The target was a bacterial response regulatory domain-containing protein: MAKILIAEDEIDISFIVETVLVKTGYAVITAFDGETALAKALAEKPDLILLDIMMPKMDGFTVNSKLKENPETKDIKVLIMTAKGGMKGLFDLEKKYAVNGYMEKPFQVNMLLDKVKEVLEGKK

The starting binder was a nanobody (VHH): EVQLVESGGGLVQAGGSLRLSCAASGSTFDIYAMGWYRQAPGKQRVVVASIFDDGDIKYSNSVKGRFTISRDNAKNTVYLQMNSLKPEDTAVYYCWLITGTVRLYWGQGTQVTVSS

Predicted complex (target, then binder):
């Protein structure tokens, strides 16, 4: 069973995403700031991190960079959640920091589920 | 745009029963899930029961076999039948609703107090 870390500081969004993913059958871990997200990624080794860019303590760009720079976490799949369009290109500037997918807010439940499945299965 | 109105809370002796109701009203919306969570004094809130648009139901382990969630789709109302109540069930119970467009609505909460 795939394990997903939700890194999202907005409690309502985190609650919704957790509810949807747990219902689908994923194991879910939550973090409400970037520093906690990094710590839990290392400790729990999730298959996927669903990563908001705008978080307190450490933004999602920095979280992704640190995950990619650490051999223990560099292979964790990263799906970005963002309200800011056009951010995809910023992660693609260097292959080392490329992410596995993007999802723009607001989104629909079906879009979340399709994208998570797509990323976990190795599609782009 | 969506309002949730809870009712049915109160004071009951251990071993007793209560039925909570939560009616959803407002604009047209697609309901993905409705449910209940509770928050006891000094504790974090926990999800009690969830009912999904495909009919799937999930309960926390602490209430399985004692609580039953149900939904009347014609009235957009969710119910929580709480049997064999324990003092540990004492909490404020909140109704919640998730739409297919990833919006979350909460009720104002209703107090349930179980005396020993």
């Amino acid at each position: 069973m795939a394990k997903i870390l939700i890194a999202e500081d907005e409690i309502d969004i985190s609650f919704i995403v957790e509810t949807v993913l747990v219902k689908t059958g994923y194991a879910v871990i939550t973090a409400f700031d970037g520093e906690t997200a990094l710590a839990k990624a290392l400790a729990e080794k999730p298959d996927l991190i669903l990563l908001d860019i705008m978080m307190p303590k450490m933004d999602g760009f920095t979280v992704n960079s640190k995950l990619k720079e650490n051999p223990e976490t560099k292979d964790i799949k990263v799906l970005i959640m963002t309200a800011k369009g056009g951010m995809k290109g910023l992660f693609d500037l260097e292959k080392k920091y490329a992410v596995n997918g993007y999802m723009e807010k607001p989104f629909q439940v079906n879009m979340l589920l399709d994208k998570v499945k797509e990323v976990l299965e190795g599609k782009k | 745009e969506v309002q949730l109105v809870e009712s049915g809370g109160g004071l009951v002796q251990a071993g007793g029963s209560l039925r909570l109701s939560c009616a959803a009203s407002g604009s047209t919306f697609d309901i993905y899930a409705m449910g209940w969570y509770r928050q006891a004094p000094g504790k974090q809130r926990v999800v009690v029961a969830s009912i999904f648009d495909d009919g799937d139901i999930k309960y926390s382990n602490s209430v399985k076999g004692r609580f039953t969630i149900s939904r009347d789709n014609a009235k957009n109302t969710v119910y929580l039948q709480m049997n064999s109540l324990k003092p540990e069930d004492t909490a404020v119970y909140y109704c919640w609703l998730i739409t297919g467009t990833v919006r979350l609505y909460w009720g104002q909460g209703t107090q349930v107090t179980v005396s020993s």

The site was a largely hydrophobic helical surface and an adjoining loop. Binder Val47, Trp96, Ile98, Leu104 and Trp106 gathered around target Phe15, while CDR3 also reached target Phe107, Gln108 and Val109. Binder Tyr32 in CDR1 lay against target Val20 and Val109, and CDR2 met target Thr19 and Lys23. Numbering ran sequentially along each chain, without an antibody scheme. Every structure and binding outcome here was computed, not measured.

The first candidate combined Val102Ile and Leu104Phe in CDR3, and predicted binding was greatly reduced. Binder Val102 had rested between target Ile16 and the loop, and Leu104 against target Asp12, Phe15 and Ile16. With both enlarged, the nanobody could not be placed reliably.

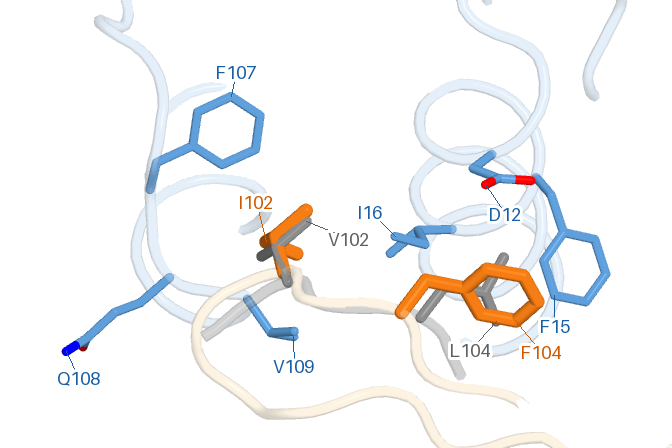
Val102Ile and Leu104Phe, with old side chains gray, new ones orange, and target Asp12, Phe15, Ile16, Phe107, Gln108 and Val109 blue. These views use one predicted model apiece and draw its polar contacts as dashes; the description keeps to bonds found in a majority of the models.

Leu104Phe came next on its own, giving much lower predicted affinity. Again no dependable pose emerged, so this mutation alone was enough to disrupt the starting model. A rigid ring probably fitted poorly where leucine had met the target helix.

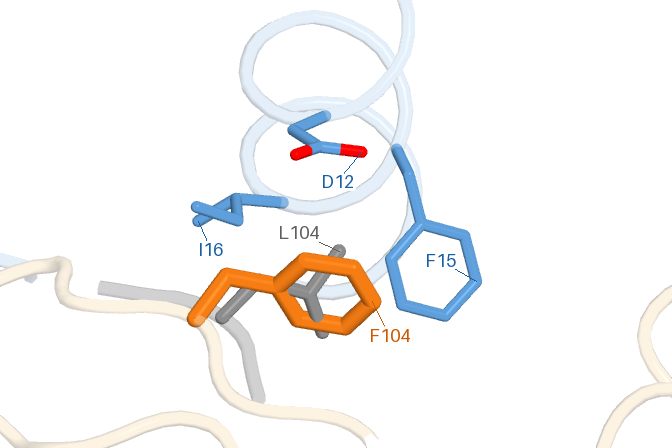
Leu104Phe beside target Asp12, Phe15 and Ile16.

With Thr101Ser and Arg103Lys in CDR3, predicted binding was improved, and this candidate became the running best. Before and after, binder position 101 only grazed target Phe107 and Gln108, and position 103 only grazed target Ile16. The contacts did not explain the gain from this conservative pair.

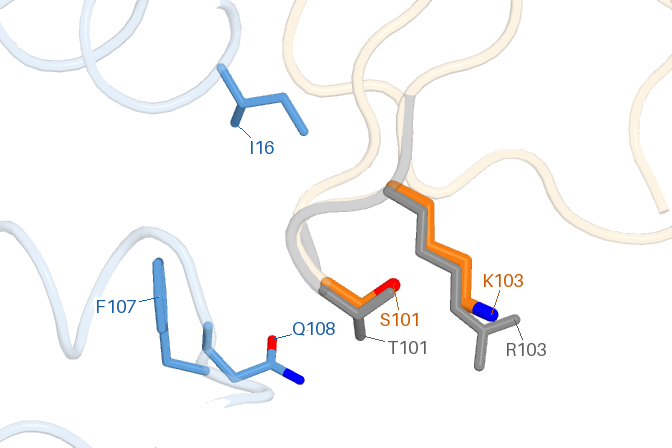
Thr101Ser and Arg103Lys near target Ile16, Phe107 and Gln108.

Val102Met had a positive predicted effect and was carried forward. Methionine kept valine's partners: target Ile16, Phe107, Gln108 and Val109. Its longer, unbranched side chain may have filled the hydrophobic space between helix and loop more completely.

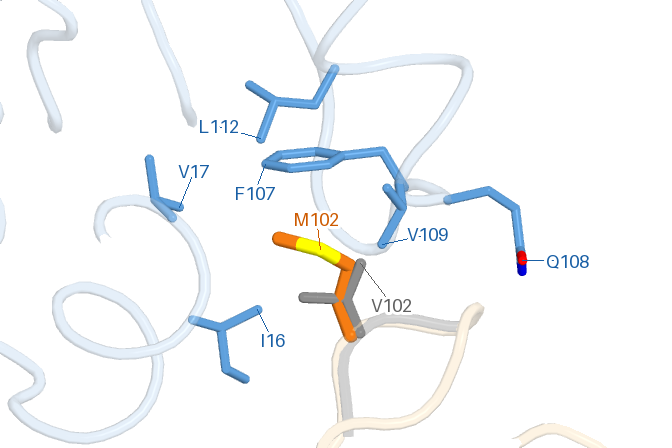
Val102Met among target Ile16, Val17, Phe107, Gln108, Val109 and Leu112.

Pairing Tyr32Phe in CDR1 with Asp54Ser in CDR2 sharply reduced predicted binding. Binder Phe32 still met target Val20 and Val109 and added target Lys23. Ser54, however, could not replace the salt bridge to that lysine, and binder Asp56 lost its own bridge too. Losing both charge pairs plausibly outweighed the additions, which included binder Lys58 against target Val22.

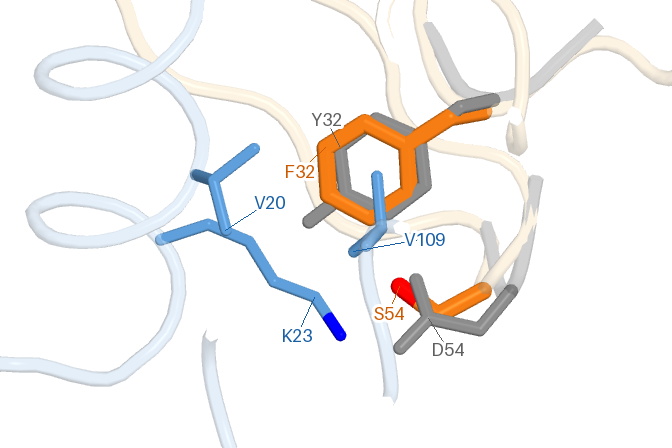
Tyr32Phe and Asp54Ser with target Val20, Lys23 and Val109.

For Phe52Met with Asp54Glu, both in CDR2, predicted affinity was far lower. Binder Phe52 had covered target Thr19 and Lys23, beside the Asp54 salt bridge, and the candidate had no trustworthy pose. Glutamate preserved the charge, suggesting that the ring, the acid's reach, or both mattered.

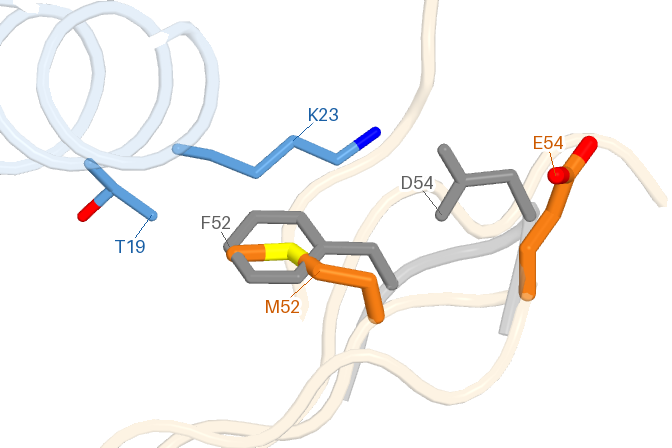
Phe52Met and Asp54Glu beside target Thr19 and Lys23.

The predicted effect of Tyr32Leu with Phe52Leu was strongly negative. The two binder rings had together covered target Thr19, Val20, Lys23 and Val109, and with leucines the binding geometry became uncertain. Hydrophobicity alone apparently could not replace this pair of broad, flat side chains.

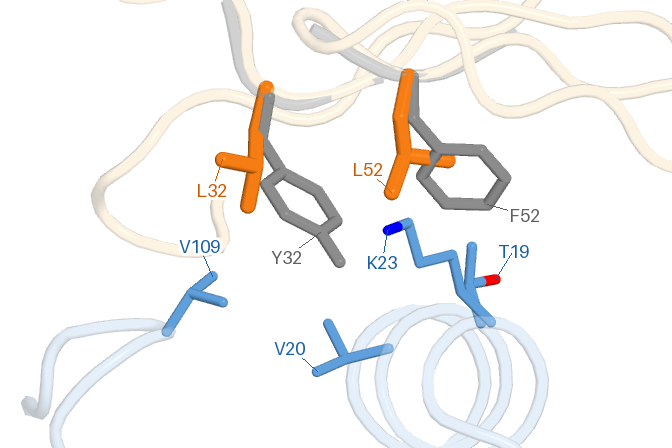
Tyr32Leu and Phe52Leu, laid onto the earlier design's pose, with target Thr19, Val20, Lys23 and Val109.

Tyr32Val and Phe52Asn, at the same positions, left predicted binding greatly reduced. No reliable complex was found. Valine offered less reach toward target Val20 and Val109, and asparagine less nonpolar surface for target Thr19 and Lys23, so either could have been responsible.

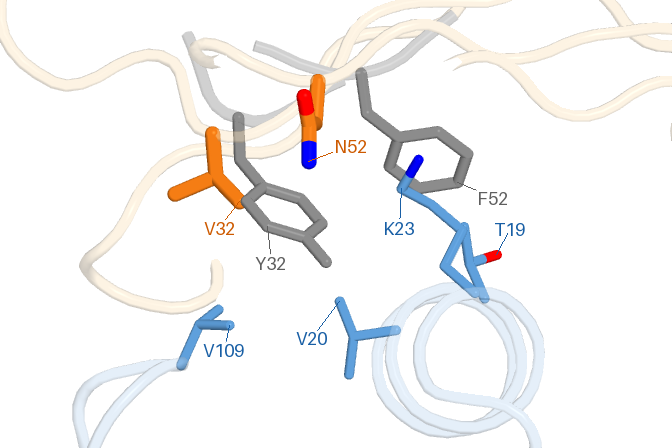
Tyr32Val and Phe52Asn facing target Thr19, Val20, Lys23 and Val109.

When Tyr32Leu was combined with Leu104Met, predicted affinity was lower. Binder Leu32 held target Val109 but lost Val20, whereas Met104 retained all of leucine's partners. Elsewhere, binder Lys58, Met102 and Trp106 lost their packing against target Lys23, Gln108 and Phe15, respectively. This suggested a general loosening, which could not be assigned to either mutation alone.

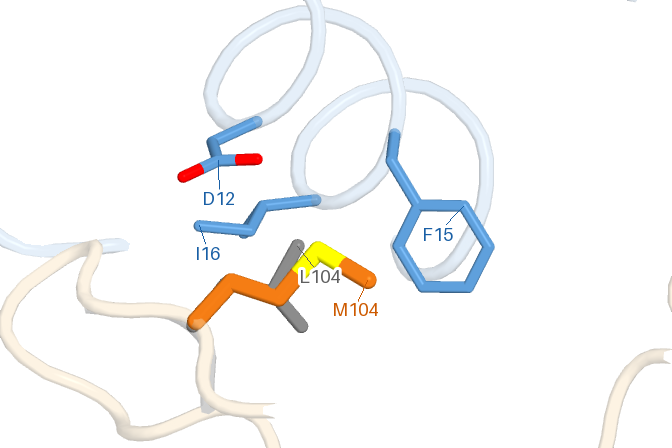
Leu104Met against target Asp12, Phe15 and Ile16.

Gly100Ser with Ser101Gln left predicted binding essentially unchanged, and the running best was retained. Binder position 100 kept its hydrogen bond to target Val109, which joined backbone to backbone and so needed no particular side chain. Gln101, like serine, only brushed the target loop.

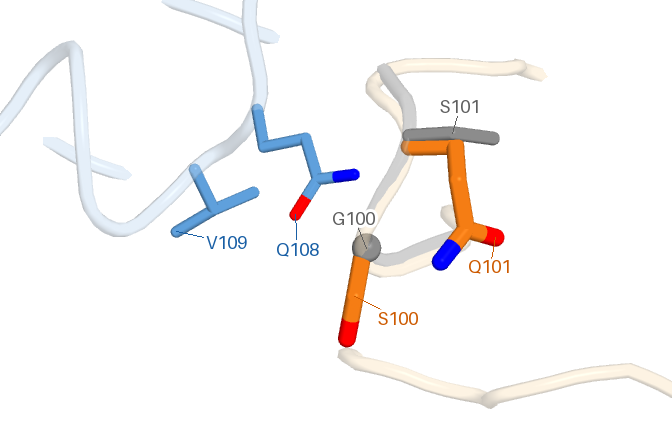
Gly100Ser and Ser101Gln near target Gln108 and Val109.

A candidate carrying Phe52Ile and Ile98Val had much lower predicted affinity. Binder Ile98 in CDR3 had lain across target Phe15, Ile16 and Thr19, sharing that threonine with binder Phe52. Shrinking both may have removed too much packing along the helix, though there was no credible pose to check.

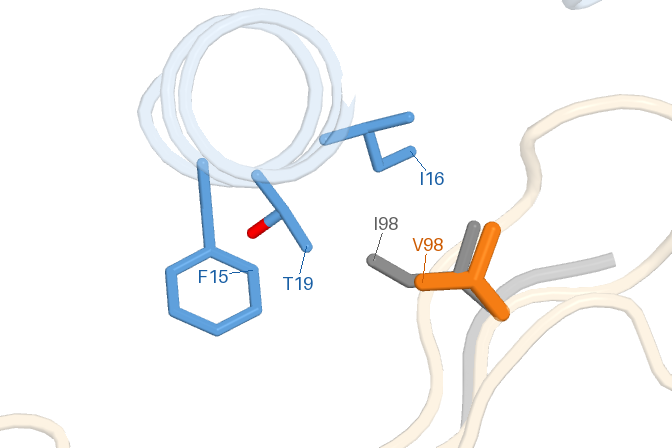
Ile98Val, laid onto the earlier design's pose, with target Phe15, Ile16 and Thr19.

Lys58Trp in CDR2 and the reversion Ser101Thr together had a negative predicted effect. In the running best, binder Lys58 leaned on target Lys23, but tryptophan found no lasting contact. Thr101 remained at the edge of the target loop. The lost packing was a possible cause, although the reversion also undid part of an earlier favorable pair.

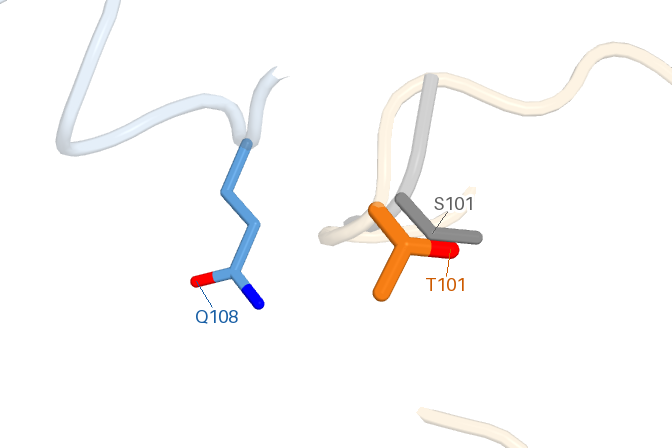
Ser101Thr beside target Gln108.

Leu104Phe was then applied alongside the established Ser101, Met102 and Lys103, and predicted binding was reduced. This time the complex held, with the ring against target Asp12, Phe15 and Ile16. Binder Trp106 in the framework shifted its packing from target Phe15 to Asp12, suggesting that phenylalanine crowded its neighbor. Leucine was preferred in both backgrounds.

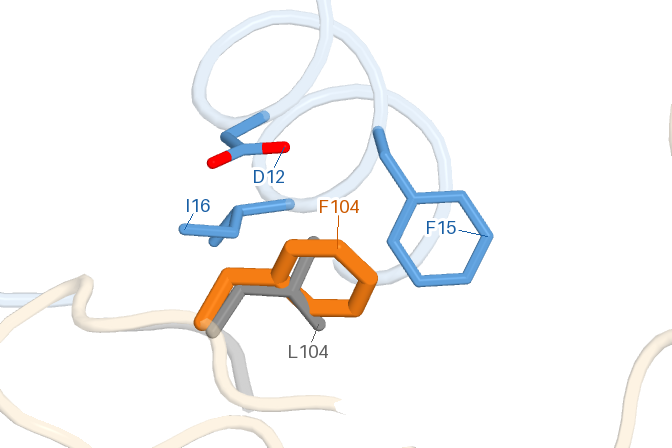
Leu104Phe with target Asp12, Phe15 and Ile16.

Predicted affinity was higher with Phe29Ser and Lys58Leu, and both entered the running best. Binder position 29 in CDR1 had no persistent target contact in either form, while Leu58 kept the contact with target Lys23. Leucine may have preserved packing on that lysine's hydrocarbon stem while removing repulsion between like charges. An indirect contribution from Ser29 could not be excluded.

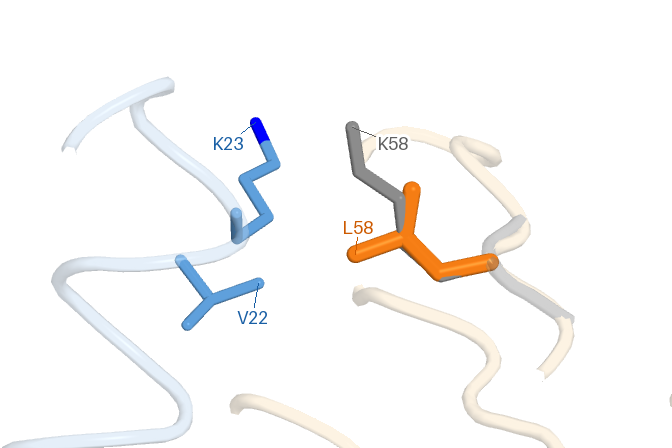
Lys58Leu beside target Val22 and Lys23.

Asp56Gln with Met102Ile greatly reduced predicted binding. Neutral Gln56 still lay against target Lys23 but gave up the salt bridge, while Ile102 touched the same target residues as methionine. The missing charge pair was the clearest change, though isoleucine's shape could also have contributed.

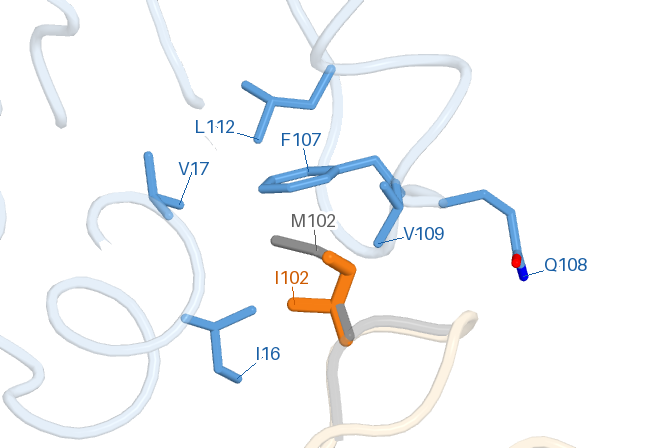
Met102Ile among target Ile16, Val17, Phe107, Gln108, Val109 and Leu112.

For Met102Ile with Lys103Arg, the predicted effect was negative. Ile102 kept methionine's partners and Arg103 only skimmed target Ile16, so the contacts offered no explanation. The loss was smaller than in the preceding candidate, consistent with an added cost there from neutralizing binder Asp56.

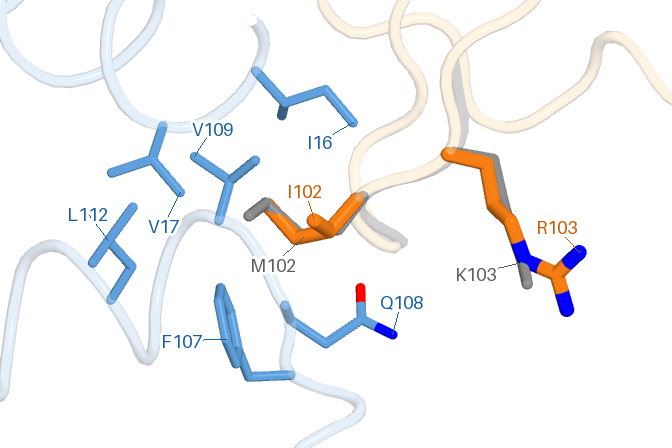
Met102Ile and Lys103Arg with target Ile16, Val17, Phe107, Gln108, Val109 and Leu112.

Tyr32Asn and Gly100Arg gave lower predicted affinity. Binder Arg100 preserved the backbone hydrogen bond to target Val109, but the small, polar Asn32 scarcely reached target Val20 and Val109. Lost ring packing seemed the likelier cause, although neither mutation was tested alone.

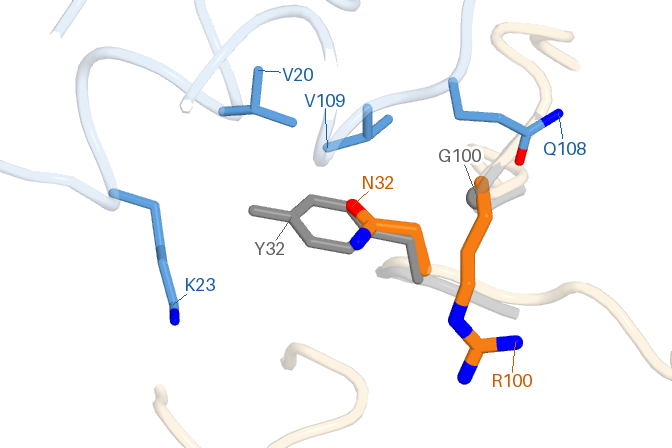
Tyr32Asn and Gly100Arg near target Val20, Lys23, Gln108 and Val109.

The overall best design carried Phe29Ser, Lys58Leu, Thr101Ser, Val102Met and Arg103Lys. Its predicted binding was greatly improved over the start, and its interface was modelled with confidence.

Its sequence was: EVQLVESGGGLVQAGGSLRLSCAASGSTSDIYAMGWYRQAPGKQRVVVASIFDDGDILYSNSVKGRFTISRDNAKNTVYLQMNSLKPEDTAVYYCWLITGSMKLYWGQGTQVTVSS

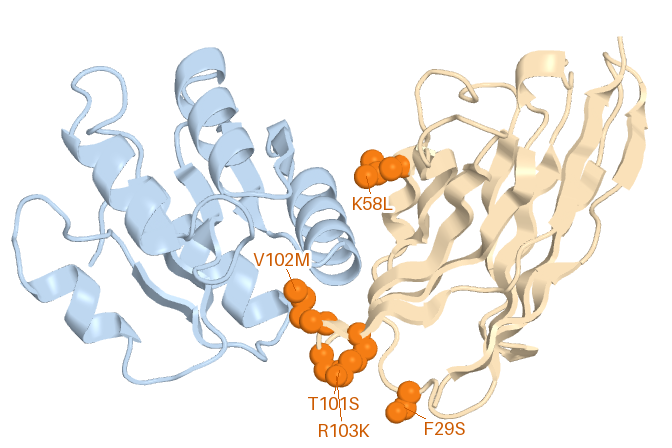
The whole final complex, with the target pale blue, the binder pale orange and side chains differing from the start as orange spheres.

Against this target, the predictions favored closely fitted hydrophobic side chains over target Phe15, Ile16 and Thr19. Binder Ile98 and Leu104 supplied these, alongside Val47, Trp96 and Trp106, which were never varied; Trp106 also hydrogen-bonded to target Asp12. Between helix and loop, flexible methionine suited binder position 102, the only gain traced to a single mutation. Nearby, binder position 100 bonded to target Val109 through its backbone with every side chain tried.

The predictions also favored aromatic rings at binder positions 32 and 52, and, around target Lys23, aspartates at 54 and 56 with leucine at 58. These preferences came from paired mutations and were less certain individually, as were those for binder Ser29, Ser101 and Lys103. The changes to avoid, as modelled, were placing phenylalanine at 104, trading the rings at 32 and 52 for smaller side chains, and removing the negative charges that met target Lys23.